Shaping a nanobody against an NTF2 family protein

In a short loop between helices of our target sits a glycine. With no side chain to cover it, its backbone lies open to any partner that can get close enough. The target was a nuclear transport factor 2 (NTF2) family protein from a Chloroflexota bacterium, and the binder was a nanobody of 119 residues.

The target sequence: MDEPAVRSQAQAFCDALAAGDVDRAIEDFSPELRRNIGEVLALLPLPANEVAIDSIDHGGTGYNVILRLAGEVDEVMIQTRWKDRDGRPTIVEASHLSKTERAIPDAEADDEAAADGSA

The starting nanobody: QVQLVESGGGLVQAGGSLRLSCTASGRTSNISTMAWFRQAPGKEREFLATVLWSLGLTYYMDSVKGRFTISRDKGKNTVYLQMDSLKPEDTAVYYCTAIVKGPRGIRYWGQGTQVTVSS

Computed backbone of the complex, before any changes:
Amino acid sequence: MDEPAVRSQAQAFCDALAAGDVDRAIEDFSPELRRNIGEVLALLPLPANEVAIDSIDHGGTGYNVILRLAGEVDEVMIQTRWKDRDGRPTIVEASHLSKTERAIPDAEADDEAAADGSA
Amino acid sequence: QVQLVESGGGLVQAGGSLRLSCTASGRTSNISTMAWFRQAPGKEREFLATVLWSLGLTYYMDSVKGRFTISRDKGKNTVYLQMDSLKPEDTAVYYCTAIVKGPRGIRYWGQGTQVTVSS
Repeated sequence: MDEPAVRSQAQAFCDALAAGDVDRAIEDFSPELRRNIGEVLALLPLPANEVAIDSIDHGGTGYNVILRLAGEVDEVMIQTRWKDRDGRPTIVEASHLSKTERAIPDAEADDEAAADGSA
Repeated sequence: QVQLVESGGGLVQAGGSLRLSCTASGRTSNISTMAWFRQAPGKEREFLATVLWSLGLTYYMDSVKGRFTISRDKGKNTVYLQMDSLKPEDTAVYYCTAIVKGPRGIRYWGQGTQVTVSS
């Protein structure tokens, strides 16, 4: 299992999440992770407007892949751990790293945006 | 495009049971998951259980595991929550949700049904 294979599978996982295709997304989970998947899924801002790979880092017997999920009003970073299971890159752990309210540079600009619409 | 209507809420004494139903209507062919959340007064909304629509796999939060059972009837586009051994702390508005897959996934919410458990 190499980084291109992990990147390809992680991209397919991100695409499934963005589409709301939860059945496809969990196909990448190990049986152990699936037993706790409801808790993991409940922490994610699903569906997300964008889901992207933030970074991929090799370590030990696998890869750590940080995902960025951009919701309507917040951005969530999750860490996923990928290992080879029967020749397939497989998520064996997932955890929430951070939740950041998306910077809407001018909370008061909601009124300014409406004024712009009047121009 | 998808409407969710919950029913089955009400007043019950501690130790009692209720069965909630939620029927999806509209463009339901791409439902990926259905789930139950609840929100008690002054608390954040809490995930309870989910069912993966195609595979029928279920997941539960530990706080309700063993007392609550989620199930689905695909033919009726209906998800159920059987709630047994109810406690006063289960008092909340219970919400049905569905994730519908597409170019971008969408989560729909029902209006909620009140469950009140008296001691």

Every structure, and every verdict on binding, was computed rather than measured. Numbering runs sequentially along each chain and follows no antibody scheme.

In the starting model, the nanobody's S32, I99 and K101 gathered around that glycine, target G20. Its binding loops, CDR1, CDR2 and CDR3, all took part, while its framework met target E39 and A42. In each round, a script edited the best design so far.

Round 1 paired S54->R with P103->E, and predicted binding was impaired. The binder's S54, in CDR2, had grazed target D23, and its P103, in CDR3, had grazed target A19. The variant could not be placed reliably on the target, so its new contacts were unknown.

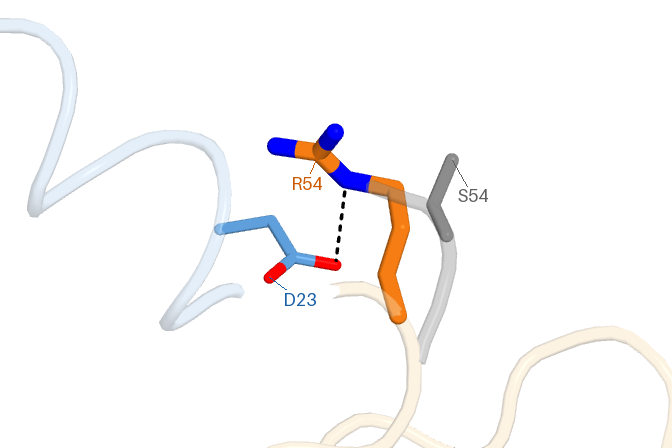
S54->R beside target D23, with the old side chain in gray, the new one in orange and the target in blue. Throughout, dashed lines are the polar contacts of just the one model drawn; the description keeps to bonds found in a majority of the models.

Round 2 tried P103->E alone, which made predicted binding much weaker. Again no trustworthy pose emerged. Since the proline hardly touched the target, its value may have lain in holding the shape of CDR3. The milder loss in round 1 hinted that S54->R had offered some compensation.

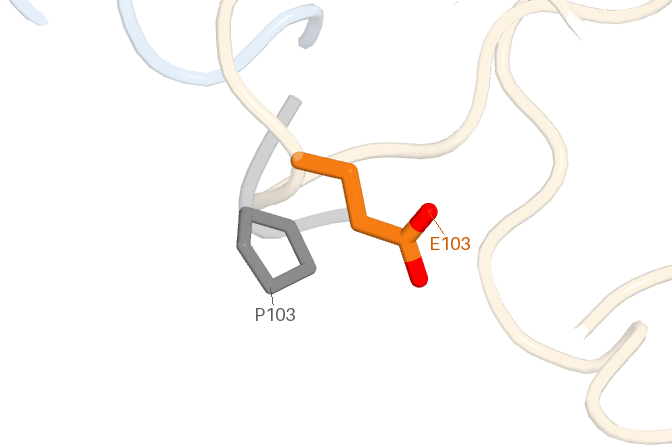
P103->E, with no target residue near enough to draw.

In round 3, the variant with S32->K and G102->P was predicted to bind far worse than the starting design. The binder's S32 had hydrogen bonded to the backbone of target G20 and V22, and its G102 had made a backbone-to-backbone bond with target A19. The new pose was uncertain. Lysine is much longer than serine, and proline restricts the backbone and lacks an amide hydrogen, so either could have disrupted this close fit.

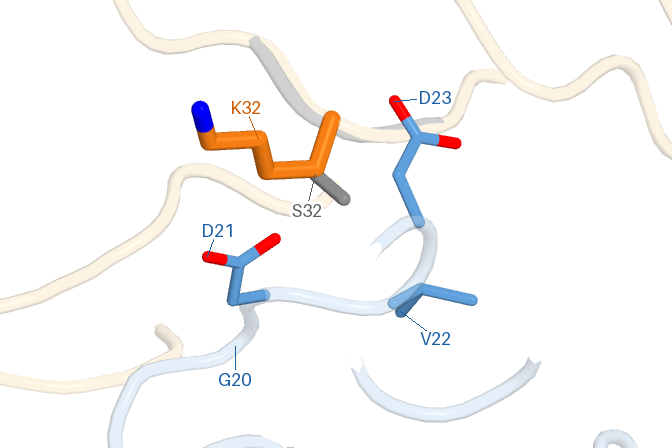
S32->K laid onto the earlier pose, near target G20, D21, V22 and D23.

Round 4 combined S54->R with Y59->F, and the variant's modelled binding outperformed the starting design's. Where serine had only grazed target D23, the binder's R54 packed against it, as did neighboring L55. The binder's Y59 had rested on target G38, whereas F59 also reached target R34, I37 and L41. A positive side chain beside an aspartate and a nonpolar ring against a helix were both plausible gains, though neither was tested alone. Both edits were carried forward.

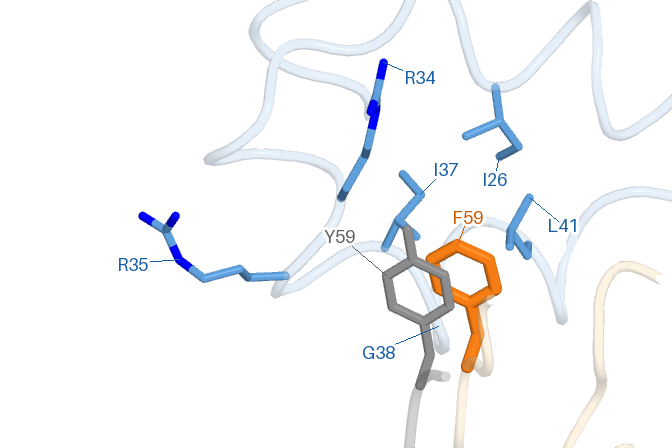
Y59->F among target I26, R34, R35, I37, G38 and L41.

With T33->A in round 5, the binder was expected to bind much more tightly. This CDR1 threonine had packed against target V22, while alanine only brushed target V22 and L41. The pose shifted, bringing the binder's S32 against target V22, and its framework residues F37 and F47 against target A42 and G38, respectively. Some CDR2 packing was lost, along with S32's hydrogen bond to target V22. The smaller side chain apparently let the whole nanobody settle better, and this became the best design so far.

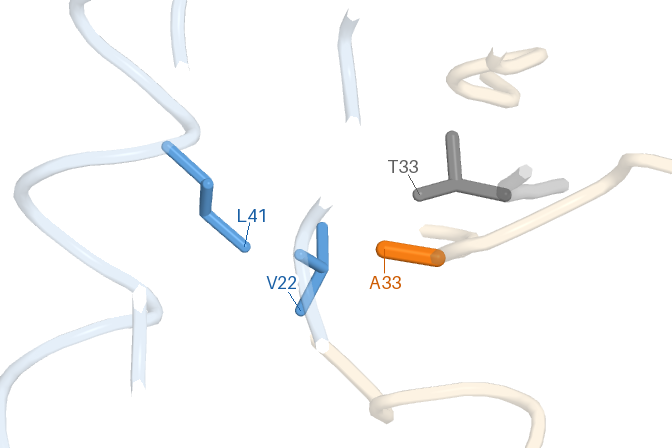
T33->A beside target V22 and L41.

Under T50->H and G102->W in round 6, computed binding was greatly impaired. In CDR2, T50 had packed against target G38, but histidine only skimmed target L41 in a shifted pose. The binder's W102 kept the backbone bond to target A19 without adding any packing. The extra bulk at either position may have unseated the nanobody.

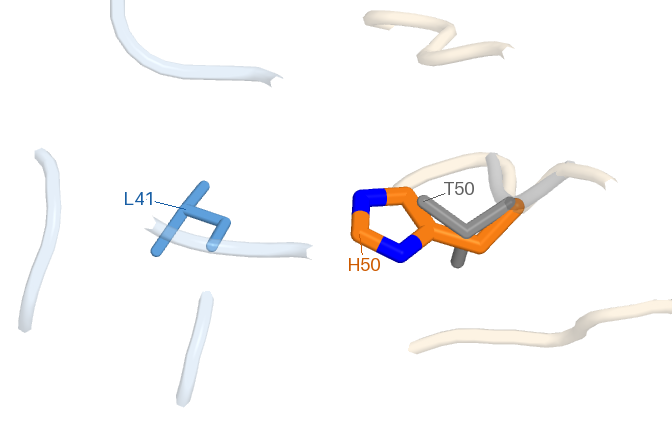
T50->H near target L41, with the old binder laid onto the new pose.

Round 7 brought S32->Y and R107->F, which made predicted binding far weaker. The binder's S32 had bonded to the backbone of target G20, and its R107, in CDR3, to the backbone of target L41 and L44. No dependable pose was found. Phenylalanine's side chain cannot donate hydrogen bonds as arginine's does, and tyrosine may have been too large for the serine's place.

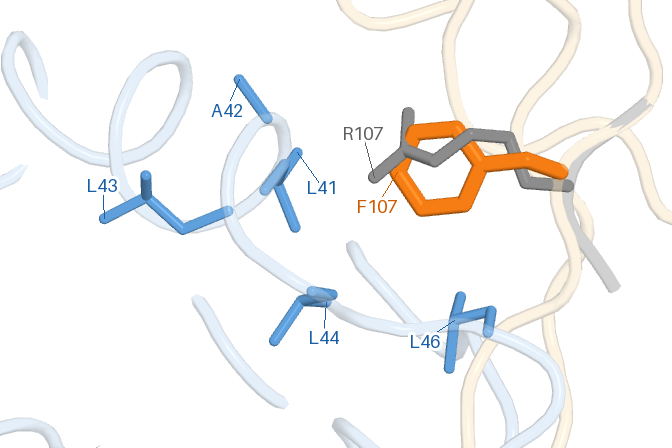
R107->F laid onto the earlier pose, near target L41, A42, L43, L44 and L46.

Next to the best design so far, round 8's variant with K101->Y and G105->K was modelled to bind much worse. The binder's K101 had lain against target G20 and D21, and its G105 had made a backbone bond with target A18. The variant's placement was unresolved, leaving two untested explanations: a positive charge lost beside the aspartate, or crowding where glycine had been.

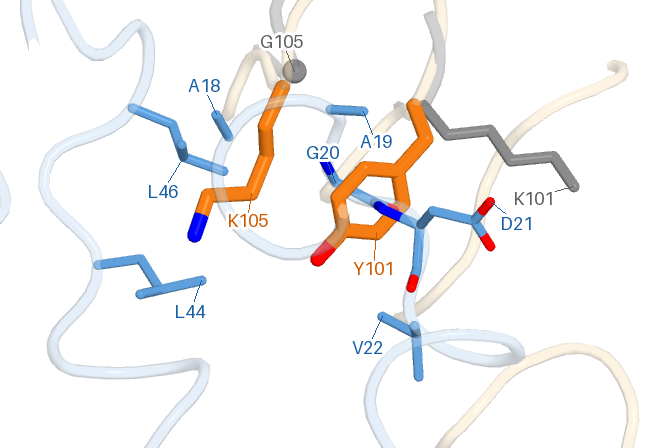
K101->Y and G105->K laid onto the earlier pose, with target residues including A18, G20 and D21.

Round 9 introduced I106->T and R107->Q, and predicted binding fell short of the best design so far. Binder position 106 touched the target only lightly, before and after. Glutamine at 107, however, lost the arginine's bonds to the backbone of target L41 and L44 and merely grazed target L44 and L46. Its shorter reach and missing charge seemed the likelier cause.

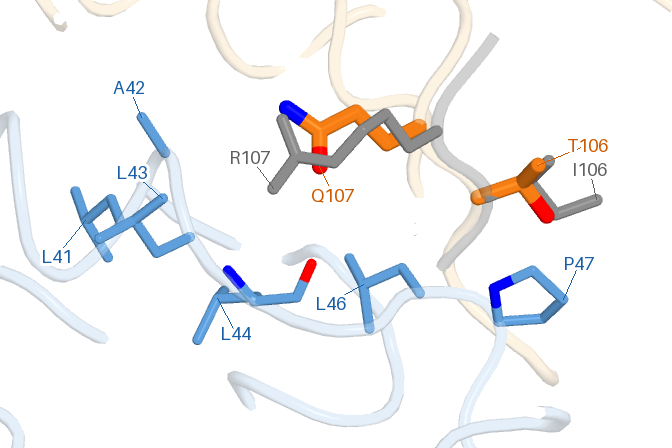
R107->Q and I106->T beside target L41, A42, L43, L44, L46 and P47.

With A33->P and P103->L in round 10, the binder was expected to bind much less tightly. Its P33 pressed on target V22, which alanine had only brushed, while L103 remained as peripheral as the proline before it. The pose moved, and although the binder's S32 gained hydrogen bonds, the packing won in round 5 disappeared. Renewed bulk at 33, an altered CDR3 or both could have been responsible.

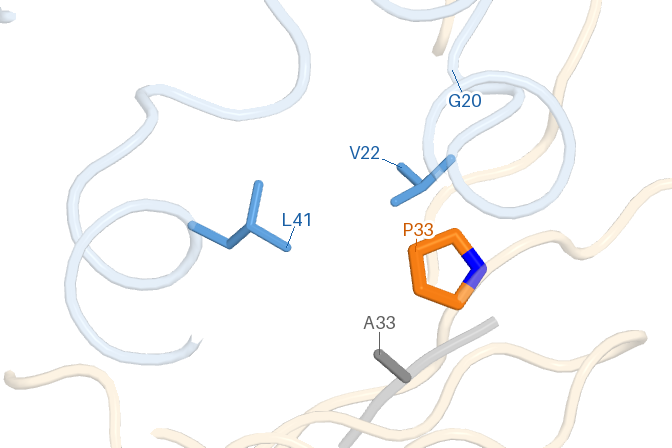
A33->P near target G20, V22 and L41.

Round 11 tested I99->L with G105->V, and modelled binding was sharply impaired. In CDR3, I99 had packed on target G20 and L46, whereas leucine met target L46 and P47. The binder's V105 packed on target A19, G20 and P47 but gave up glycine's backbone bond to target A18. The shifted pose also lost framework packing and put the binder's D62 near target E39, where like charges would be expected to repel.

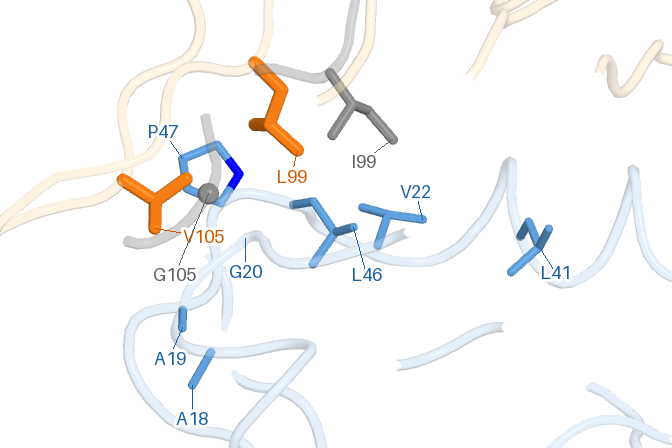
G105->V and I99->L among target residues including A18, G20, L46 and P47.

In round 12, R54->V and I99->S made computed binding much weaker. In the best design so far, R54 formed a salt bridge with target D23, and I99 lay against target G20 and L46. The variant had no reliable pose, but valine cannot pair with a charge and serine offers little nonpolar surface, so both edits plausibly cost something.

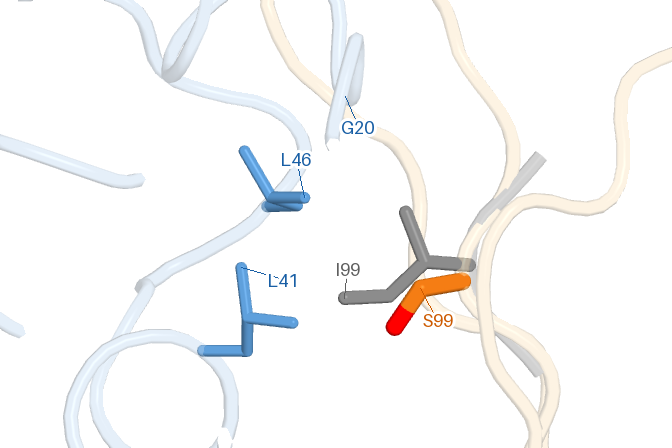
I99->S laid onto the earlier pose, near target G20, L41 and L46.

Round 13's variant, with G105->L and I106->T, was predicted to bind far worse than the best design so far. Threonine grazed target L46 just as isoleucine had. Leucine packed on target G20 and L46, but the binder's backbone bonds from position 105 to target A18 and from G102 to target A19 both vanished. A side chain at 105 may have pried the two backbones apart.

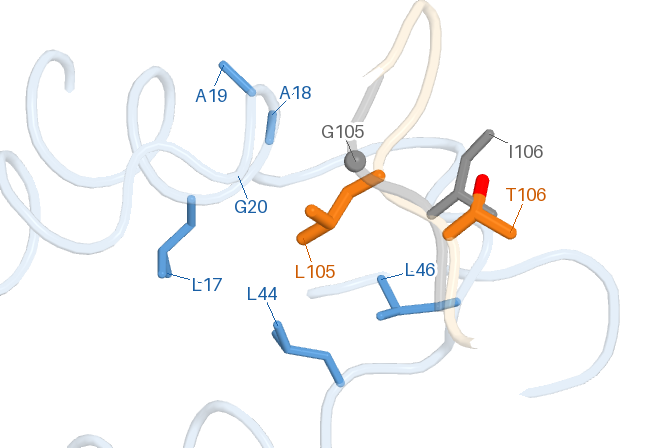
G105->L and I106->T beside target L17, A18, A19, G20, L44 and L46.

Round 14 joined F59->N to G105->F, and the variant greatly underperformed the best design so far in predicted binding. The binder's F59 had covered target R35, N36, G38 and E39, and asparagine kept most of that contact while adding hydrogen bonds to the helix backbone. Its F105 found new packing and exchanged the backbone bond with target A18 for one with target A48. Meanwhile, the binder's I99 lost hold of target G20 and L46. That loss may have mattered, but the contacts alone did not explain so large a drop.

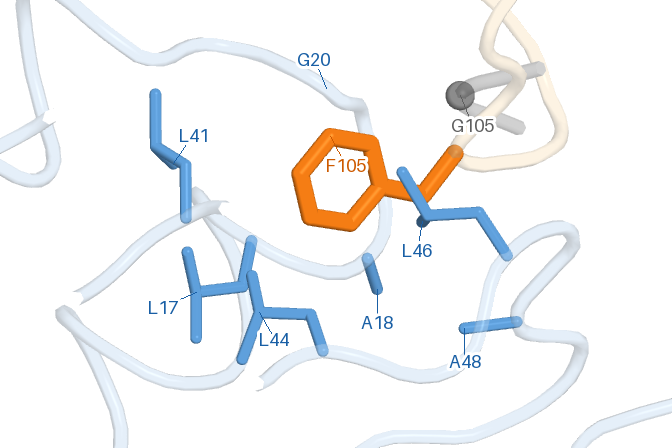
G105->F among target L17, A18, G20, L41, L44, L46 and A48.

With P103->R in round 15, the binder was expected to bind far less tightly. Arginine grazed target A19 as proline had, yet the pose shifted and the packing gained in round 5 was lost, despite a new salt bridge from the binder's R54 to target E27. Both charges had now fared badly as single edits at 103, which pointed toward loop shape as the proline's contribution.

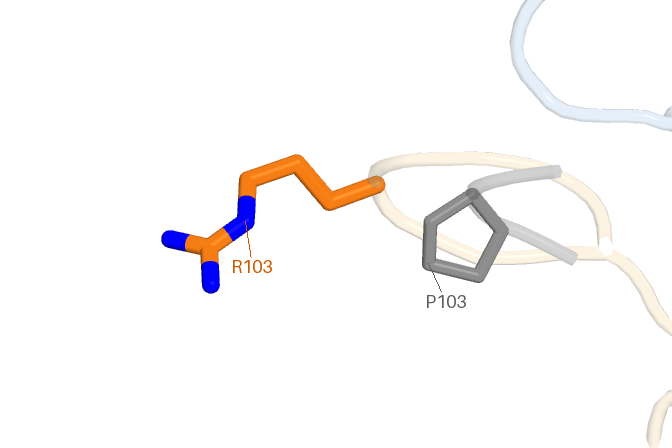
P103->R, with no target residue close enough to show.

Under F59->Y and R104->L in round 16, predicted binding was improved. The restored tyrosine kept the ring's packing on target R35, N36, G38 and E39 and added a hydrogen bond to that glutamate. In CDR3, R104 had hydrogen bonded to target A48 and N49, while leucine only brushed target A18, A19 and A48. Elsewhere, the binder's T50 gained a bond to the backbone of target G38, and its T58 bonded to target R35. A better anchored CDR2 may explain the gain, though neither edit could be credited separately. Both were kept.

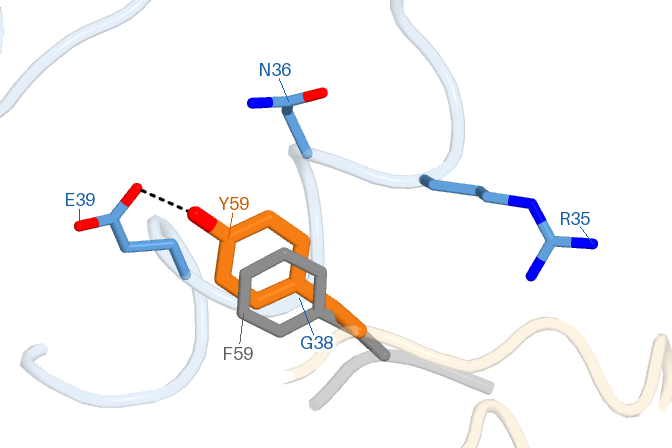
F59->Y against target R35, N36, G38 and E39.

In round 17, I106->V made predicted binding about the same. Both side chains only skimmed target L46, so trimming a carbon apparently mattered little. The best design so far kept its isoleucine.

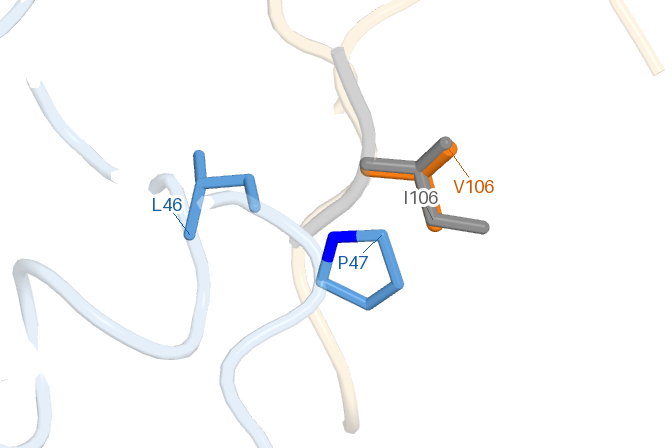
I106->V near target L46 and P47.

Round 18's variant, with I99->N and L104->V, was computed to bind much worse than the best design so far. The binder's I99 had packed on target G20, L41 and L46, but asparagine held only the last of these. Its V104 traded leucine's light contacts for packing on target P47, while some framework packing and T50's bond to target G38 were lost. A polar group in a nonpolar patch was a reasonable suspect.

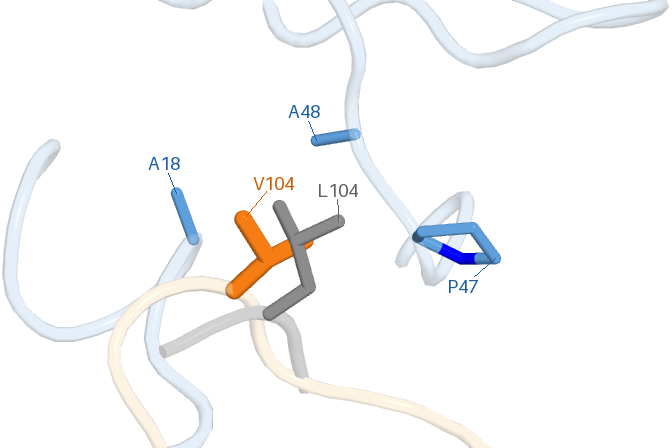
L104->V beside target A18, P47 and A48.

Round 19 tried A33->S, and modelled binding fell far below that of the best design so far. Serine still brushed target V22 but no longer reached target L41. The pose shifted, costing the binder F37's packing on target A42, F47's on target E39 and T50's bond to target G38. Even an added hydroxyl seemed too bulky or too polar for this spot.

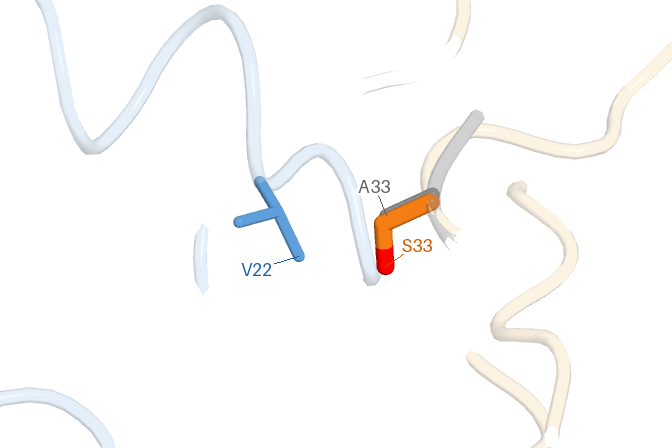
A33->S near target V22, with the old binder laid onto the new pose.

The best design overall came from round 16. It carried T33->A, S54->R and R104->L, with position 59 back at its original tyrosine. It was predicted to bind far better than the start, and its interface was modelled with confidence.

The final nanobody: QVQLVESGGGLVQAGGSLRLSCTASGRTSNISAMAWFRQAPGKEREFLATVLWRLGLTYYMDSVKGRFTISRDKGKNTVYLQMDSLKPEDTAVYYCTAIVKGPLGIRYWGQGTQVTVSS

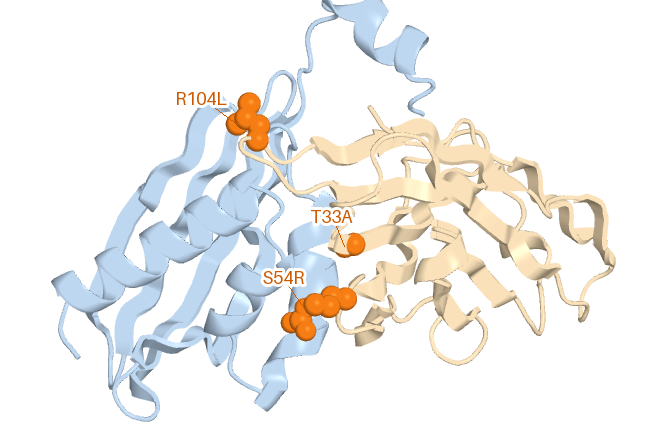
The final complex, with the target in pale blue, the binder in pale orange and the side chains that differ from the start as orange spheres.

Around target G20, the predictions favored a close approach. Alanine at binder position 33 was the clearest preference, beating both threonine and serine in single edits. The binder's small S32, G102 and G105 bonded to the target's backbone, and P103 seemed to hold CDR3 in shape. Nonpolar I99 covered target G20, L41 and L46, K101 lay beside target D21, and R107 supplied long-reaching hydrogen bonds to the backbone of target L41, A42 and L44.

Across the rest of the site, the favored binder set a positive R54 against target D23 and an aromatic Y59 along the helix at target G38 and E39, supported by its threonines at 50 and 58 and framework phenylalanines at 37 and 47. Many of these preferences rested on paired edits or on contacts alone. With that caution, the predictions argued against bulk or polarity at binder position 33, charge at 103, polar residues at 99, and replacing R107 or the glycines at 102 and 105, even when a larger side chain offered new contacts.